Interviewer: The target is a response regulator transcription factor from Actinomycetota, possibly just one domain of it.

Target sequence: MERGDSQIDGSSEAMSITILLVEDDPSVRELLKVLLEVEGYDIVEASDGLEGLEKAGALRPDLMIVDLMMPQVDGERVISRLRADPGTQRMPVIVVSGRYEALDRCRDMIGPDNVFAKPFEPVKLLKRVGTLVGQALED

Starting nanobody, numbered sequentially: EVKLVESGGGLVQPGGSLRLSCAASGSTVPFLVMGWYRQTPGKQRDLVADIFILGYKQYGDSVKGRFTISRDNTKNTVYLQMNSLKPEDTAVYYCYGLLKGVLQYWGQGTQVTVSS

Computed backbone of the complex, before any changes:
């Protein structure tokens, strides 16, 4: 996006943080998008795990947040596929989920601070996002 | 100065109803999230319900179907309608608001007591 403002040339791109938000419920997807956009993040949306994985590979976002409630696609499977692809294997991931049995396995794979059960606490989610994208920038 | 002020607590018999209100002052913009937590002695605050600026609602498992949260963004006010109250609902109820970022505000608390 170009506005003719010299302030946003290369430096705007260097400061831009892109978050891929994978959520099949449109209402939950919109609330998370608003919560994150107010913080200044650029949001790319996906409505299912396959679209999420395709966009993760194509766009290389700074963080993926995945909220998968469907039986066929859970957080563990999404994480495994990201880690198997050299283009996404280092991508930070947060899982937001409605208490599926696989939550403990997700915690083992990405750490307990990156797994949020629903109902989630917005402040804790926002703080964790900030930490993960700041750590990625320092790398 | 941003302040949150709760009202509507009190003593009620089991099966009764109460309506809590929480008004925010000192902010020119609506809160992203407003809601209620409750605390019993010796325990941490638990989420009762919250409501996001666009209307999405979350409820704690123990209150689903009995409590209803709503908000009026023009008045920066959140409401909690509590029906079918049980002795287990006895607690101090705290209003909570997330204004922007991680900037949280808490009310002073209002006592709800459910006892025969």
């Amino acid at each position: 996006m170009e506005r003719g403002d010299s302030q946003i040339d290369g430096s705007s791109e260097a400061m831009s943080i892109t978050i891929l938000l994978v959520e099949d419920d449109p209402s939950v997807r919109e609330l998370l998008k608003v919560l994150l956009e107010v913080e200044g993040y650029d949001i790319v949306e996906a409505s299912d795990g396959l679209e999420g994985l395709e966009k993760a590979g194509a766009l290389r976002p700074d963080l993926m947040i995945v909220d998968l409630m469907m039986p066929q696609v859970d957080g563990e499977r999404v994480i495994s596929r990201l880690r198997a692809d050299p283009g996404t294997q280092r991508m930070p991931v947060i899982v937001v989920s409605g208490r599926y049995e696989a939550l403990d396995r997700c915690r083992d794979m990405i750490g307990p601070d990156n797994v949020f059960a629903k109902p989630f606490e917005p402040v804790k989610l926002l703080k964790r996002v900030g930490t993960l994208v700041g750590q990625a920038l320092e790398d | 100065e941003v302040k949150l002020v709760e009202s509507g607590g009190g003593l009620v018999q089991p099966g009764g109803s109460l309506r809590l209100s929480c008004a925010a002052s000192g902010s020119t913009v609506p809160f992203l999230v407003m809601g209620w937590y409750r605390q019993t002695p010796g325990k941490q605050r638990d989420l009762v319900a919250d409501i996001f600026i666009l209307g999405y609602k979350q409820y704690g498992d123990s209150v689903k179907g009995r409590f209803t949260i709503s908000r009026d963004n023009t008045k920066n006010t959140v409401y909690l309608q509590m029906n079918s109250l049980k002795p287990e609902d006895t607690a101090v109820y705290y209003c909570y608001g997330l204004l922007k970022g991680v900037l949280q505000y808490w009310g002073q608390g209002t006592q709800v007591t459910v006892s025969s």

Designer: All structures and binding effects here are computed rather than measured, and could be mistaken.

Interviewer: The first variant combines D50->R in CDR2 with G101->K in CDR3. D50 grazes target P122, and G101's backbone hydrogen-bonds to target E39. What consequence does this have for binding?

Designer: Predicted binding becomes much weaker, and no reliable pose emerges. Two long, positive side chains may crowd places that held small residues, but I can't separate their effects.

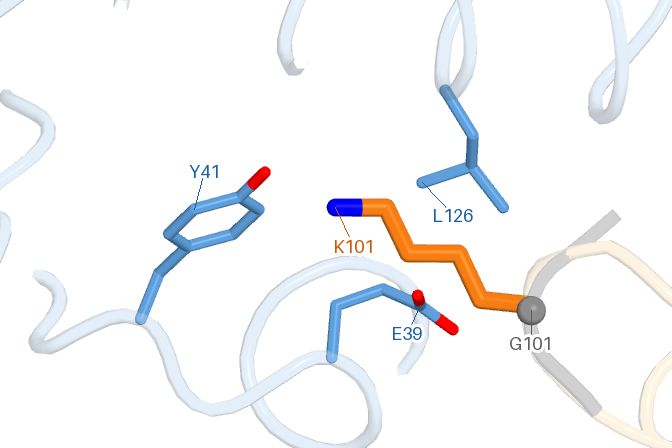
G101->K laid onto the parent's pose near target E39, Y41 and L126, with the old side chain gray, the new one orange and target residues blue. Here and below, any dashes link polar atoms that lie close in one sampled model; the text goes by what most predictions agree on, which may be fewer bonds.

Interviewer: Does G55->D, at a CDR2 position with no stable target contact, weaken or strengthen binding?

Designer: It strengthens predicted binding, so this variant becomes the parent. D55 makes no lasting contact either, but neighboring binder L54 now rests against target E30. Replacing a flexible glycine may help the loop settle.

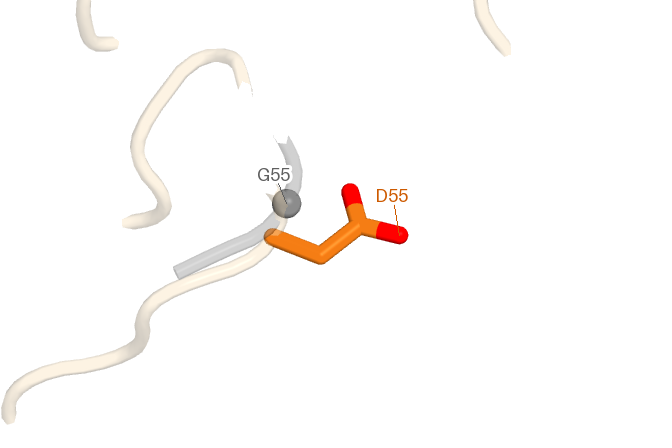
G55->D, with no target residue close enough to draw.

Interviewer: P30 in CDR1 also lacks a steady contact. For P30->S, which way does binding move, if at all?

Designer: There is no real predicted change, and the parent stays. The serine doesn't engage the target, and binder K100 loses its contact with target V38 at little apparent cost.

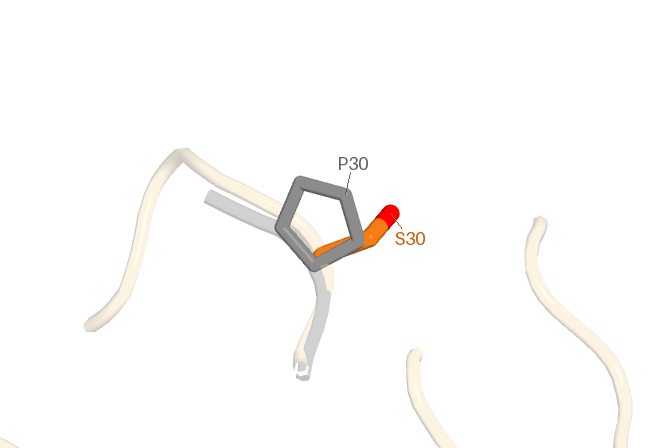
P30->S, with no target residue nearby.

Interviewer: Next come V33->I, D50->Y and Y59->F. V33 sits against target P122, D50 brushes it, and Y59 brushes target P119. What happens to binding?

Designer: Decline, and a large one in the predictions. I33 and Y50 both pack against P122, while F59 still skims P119. However, binder L32 loses target L35, binder F52 loses target F120, and binder Y37 loses its hydrogen bond to target E121. Extra bulk around P122 may push the surfaces apart.

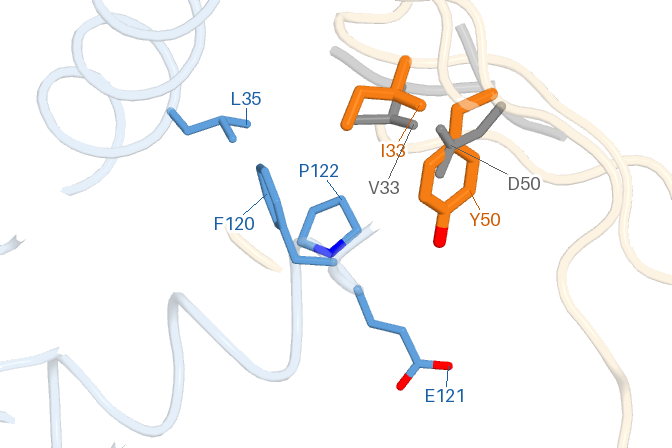
V33->I and D50->Y beside target L35, F120, E121 and P122.

Interviewer: Take L32->F, L54->R and L98->F, one in each CDR. L32 touches target L35 and V38, L54 touches E30, and L98 touches V123. How is binding affected?

Designer: It is predicted to become far weaker, with no dependable pose. All three side chains grow, so crowding is plausible, though no single substitution can be blamed.

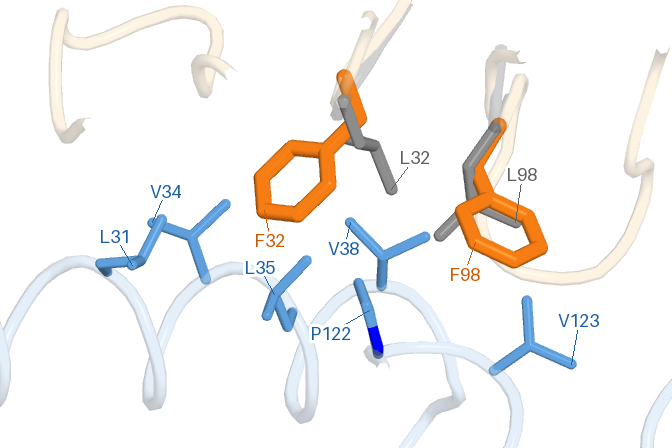
L32->F and L98->F laid onto the parent's pose near target L31, V34, L35, V38, P122 and V123.

Interviewer: Binder F52 in CDR2 nestles among target L31, L35, F120 and P122, while Y59 just reaches P119. Does F52->D with Y59->L weaken or strengthen binding?

Designer: It sharply weakens modelled binding, leaving no trustworthy pose. I suspect the aspartate, since burying a charge among nonpolar residues is costly, but Y59->L could contribute.

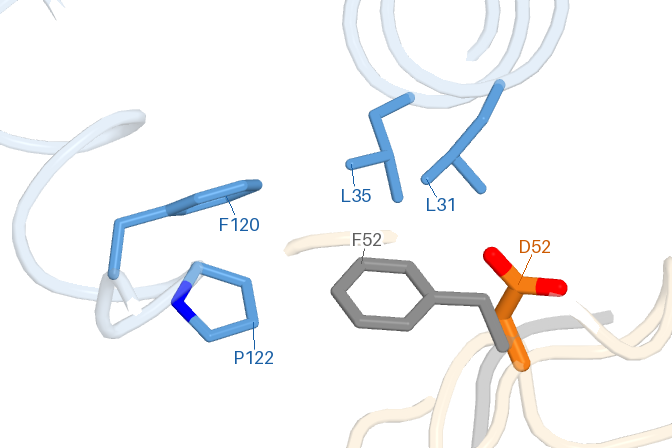
F52->D laid onto the parent's pose among target L31, L35, F120 and P122.

Interviewer: Consider L54->F, V102->F and L103->V. L54 meets target E30, V102 in CDR3 meets target V123 and K127, and L103 has no regular partner. Which direction does binding take?

Designer: Downward: predicted binding deteriorates. F54 keeps E30 and adds target V34, while V103 stays unengaged. F102 trades V123 and K127 for target E39 and L126. The ring may be too large for the valine's spot, although the accompanying substitutions leave that uncertain.

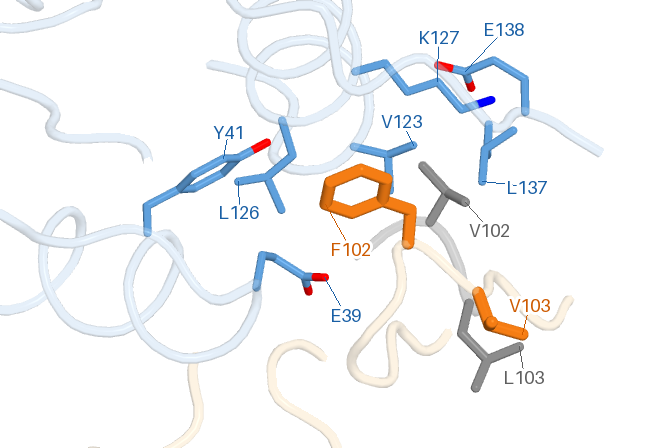
V102->F and L103->V near target E39, V123, L126 and K127.

Interviewer: What about F52->E alone, replacing the ring that contacts target L31, L35, F120 and P122? One word?

Designer: Decline. The predicted loss is severe, and no convincing pose remains. This time the substitution is isolated, and both acids tried here point the same way: the patch seems to need a large hydrophobic partner.

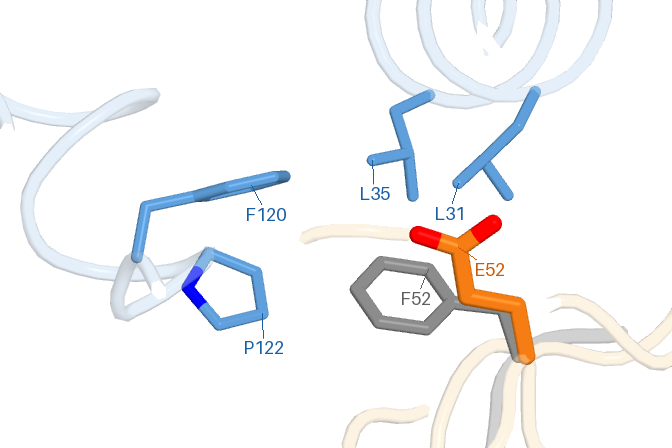
F52->E laid onto the parent's pose among target L31, L35, F120 and P122.

Interviewer: Now K57->I and Q104->E. K57 in CDR2 has no persistent contact, and Q104 in CDR3 lies against target V123. What follows for binding?

Designer: Predicted binding becomes stronger, and this is the new parent. I57 stays clear of the target and E104 keeps V123. Binder V102 gains target L126, though binder Y37 loses its hydrogen bond to E121. The glutamate might suit nearby target K127, but no salt bridge appears, and either substitution could be responsible.

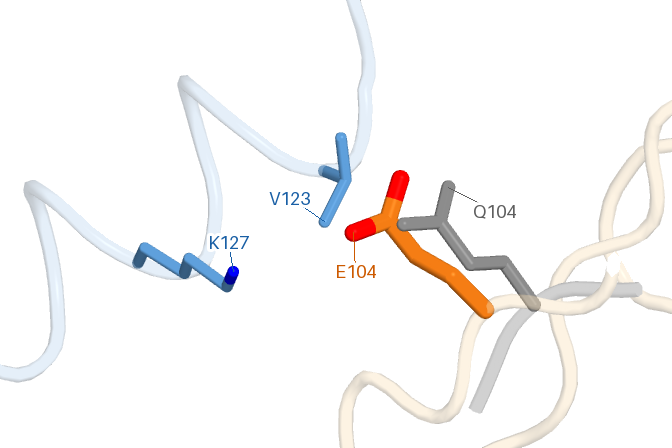
Q104->E beside target V123 and K127.

Interviewer: Binder L98 now contacts target P122 and V123. Does L98->F by itself weaken or strengthen binding?

Designer: Neither; the prediction holds steady, so the leucine stays. F98 keeps V123 and swaps P122 for target L126, while binder Y37 regains its bond to E121. It looks like an even exchange, and suggests this substitution was not the main trouble in the earlier triple variant.

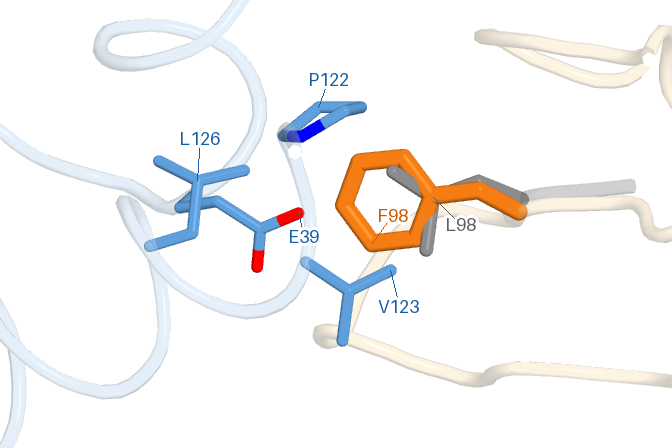
L98->F near target E39, P122, V123 and L126.

Interviewer: With L54->H and Y59->P, where L54 leans on target E30 and Y59 grazes target P119, which way does binding go?

Designer: Steeply downward, as modelled. H54 moves to target V34, and P59 still grazes P119. Binder Y56 and V102 pick up target S27 and L137, but binder L32, F52 and L98 lose target L35, F120 and P122, respectively. Proline may distort the strand and shift the binder off its central contacts, though the histidine could matter too.

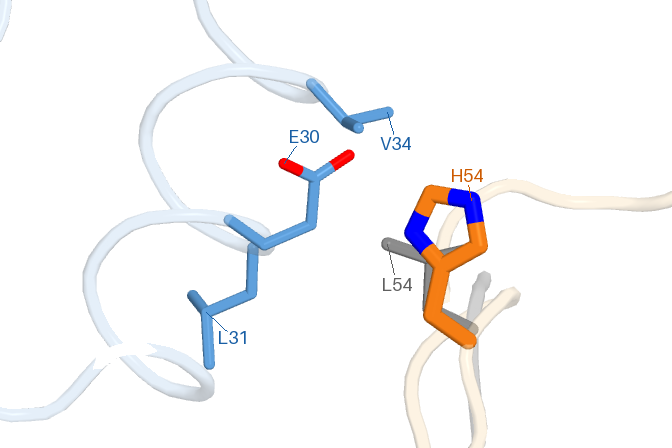
L54->H beside target E30, L31 and V34.

Interviewer: L99 in CDR3 hardly reaches target E39. What effect does L99->A have?

Designer: None, or nearly none, in the prediction, and the parent is kept. Alanine makes the same faint contact, so the leucine's extra atoms probably add little.

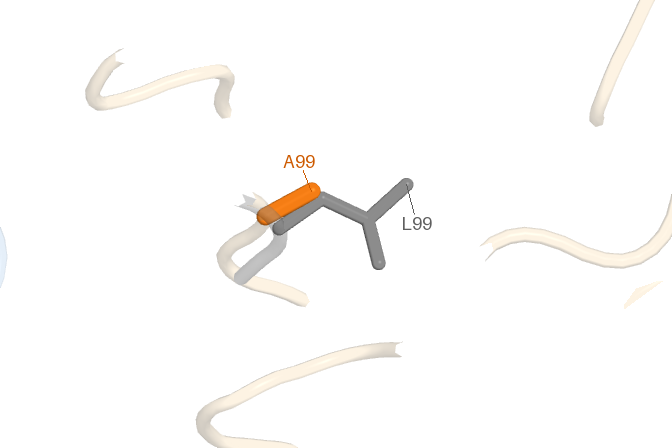
L99->A, with no target residue close enough to show.

Interviewer: Next are L32->I and F52->W. Binder L32 packs against target L35 and V38, and F52 against L31, L35, F120 and P122. What does that do to binding?

Designer: Expected binding is essentially unchanged, so neither is carried forward. W52 keeps all the phenylalanine's partners, consistent with a preference for aromatic rings, while I32 only skims target L35, V38, E39 and L126. Binder Y37 engages target E121 and binder L54 gains target L31, but binder L47, Y56 and L98 lose target P119, V28 and P122, respectively. Gains and losses may cancel.

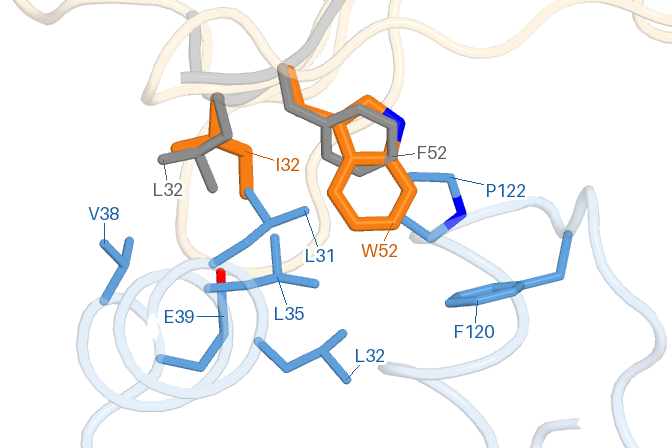
F52->W and L32->I near target L31, L35, V38, F120 and P122.

Interviewer: Take L99->A, V102->N and L103->R together. L99 brushes target E39, V102 contacts V123, L126 and K127, and L103 has no fixed partner. Weaker or stronger?

Designer: Stronger, by prediction, and this variant becomes the parent. N102 gives up K127 but still packs against V123 and L126, and hydrogen-bonds to the backbone of V123. A99 still brushes E39, and R103 finds no steady contact. Since L99->A alone is neutral, the new hydrogen bond is a likely explanation, but the arginine may contribute.

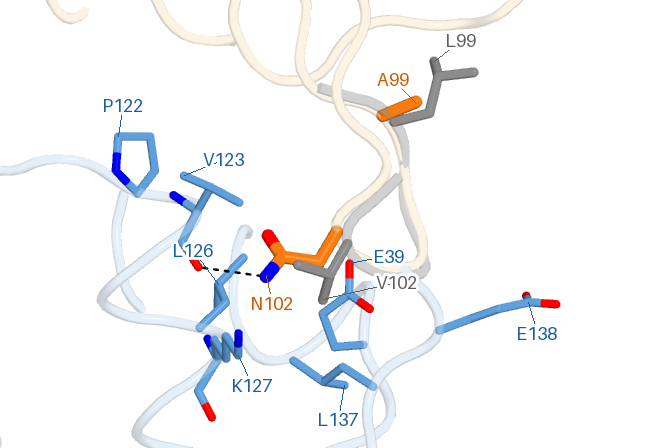
V102->N and L99->A near target E39, V123, L126 and K127.

Interviewer: Consider L54->Y, N102->Y and E104->D. L54 touches target E30, N102 bonds to V123 and packs against it and L126, and E104 touches V123. Which direction does binding take?

Designer: Downward, by a wide predicted margin. Y54 shifts to target V34, which binder I53 loses, and D104 retains V123. Y102 leaves V123, forfeiting the hydrogen bond, and lies against target E39, Y41 and L126. Binder Y37 gains packing with target E121. Phenylalanine at 102 strays similarly, so rings may fit poorly there, though neither is tested alone.

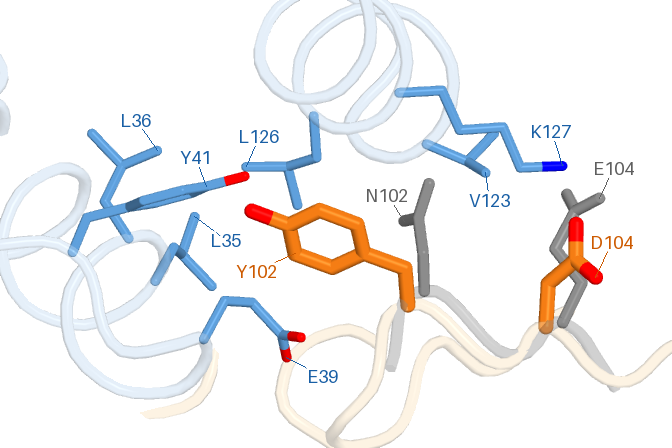
N102->Y and E104->D near target E39, Y41, V123 and L126.

Interviewer: Which design comes out best overall?

Designer: The one carrying G55->D, K57->I, L99->A, V102->N, L103->R and Q104->E. It is predicted to bind far better than the starting nanobody, with a confidently modelled interface.

Its sequence is: EVKLVESGGGLVQPGGSLRLSCAASGSTVPFLVMGWYRQTPGKQRDLVADIFILDYIQYGDSVKGRFTISRDNTKNTVYLQMNSLKPEDTAVYYCYGLAKGNREYWGQGTQVTVSS

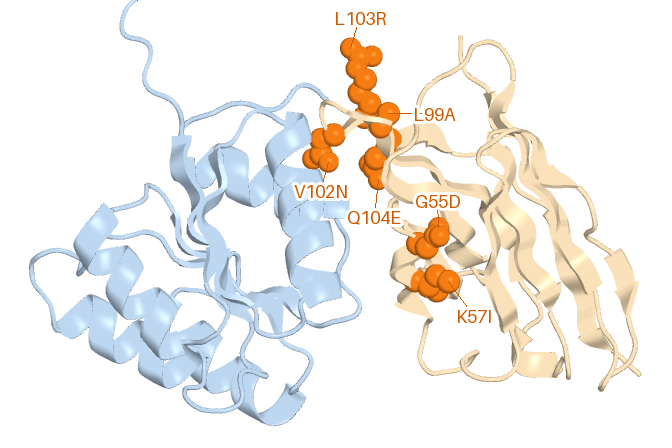
The whole final complex, with the target pale blue, the binder pale orange and side chains that differ from the start as orange spheres.

Interviewer: So what does this target want from a binder?

Designer: The predictions favor close hydrophobic packing, centered on an aromatic residue at binder position 52, phenylalanine or tryptophan, against target L31, L35, F120 and P122. Around it, binder L32 covers target L35 and V38, V33 and L98 cover P122, and Y56 covers V28 and L31. Binder I53 and L54 meet target V34 and E30, and framework L47 meets P119.

They also favor compact polar contacts alongside that patch. Binder Q58 bonds to the backbone of target F120, N102 to the backbone of V123, and the backbone of G101 to E39. Aspartate at binder position 55 helps, apparently indirectly, while positions 30 and 99 tolerate small residues.

The clearest thing to avoid is an acid at binder position 52. Bulky residues at 50, rings at 54 or 102, lysine at 101 and proline at 59 also look unfavorable, though each appears only alongside other substitutions. Simply adding bulk brings no predicted gain, and new contacts often come at the expense of existing ones.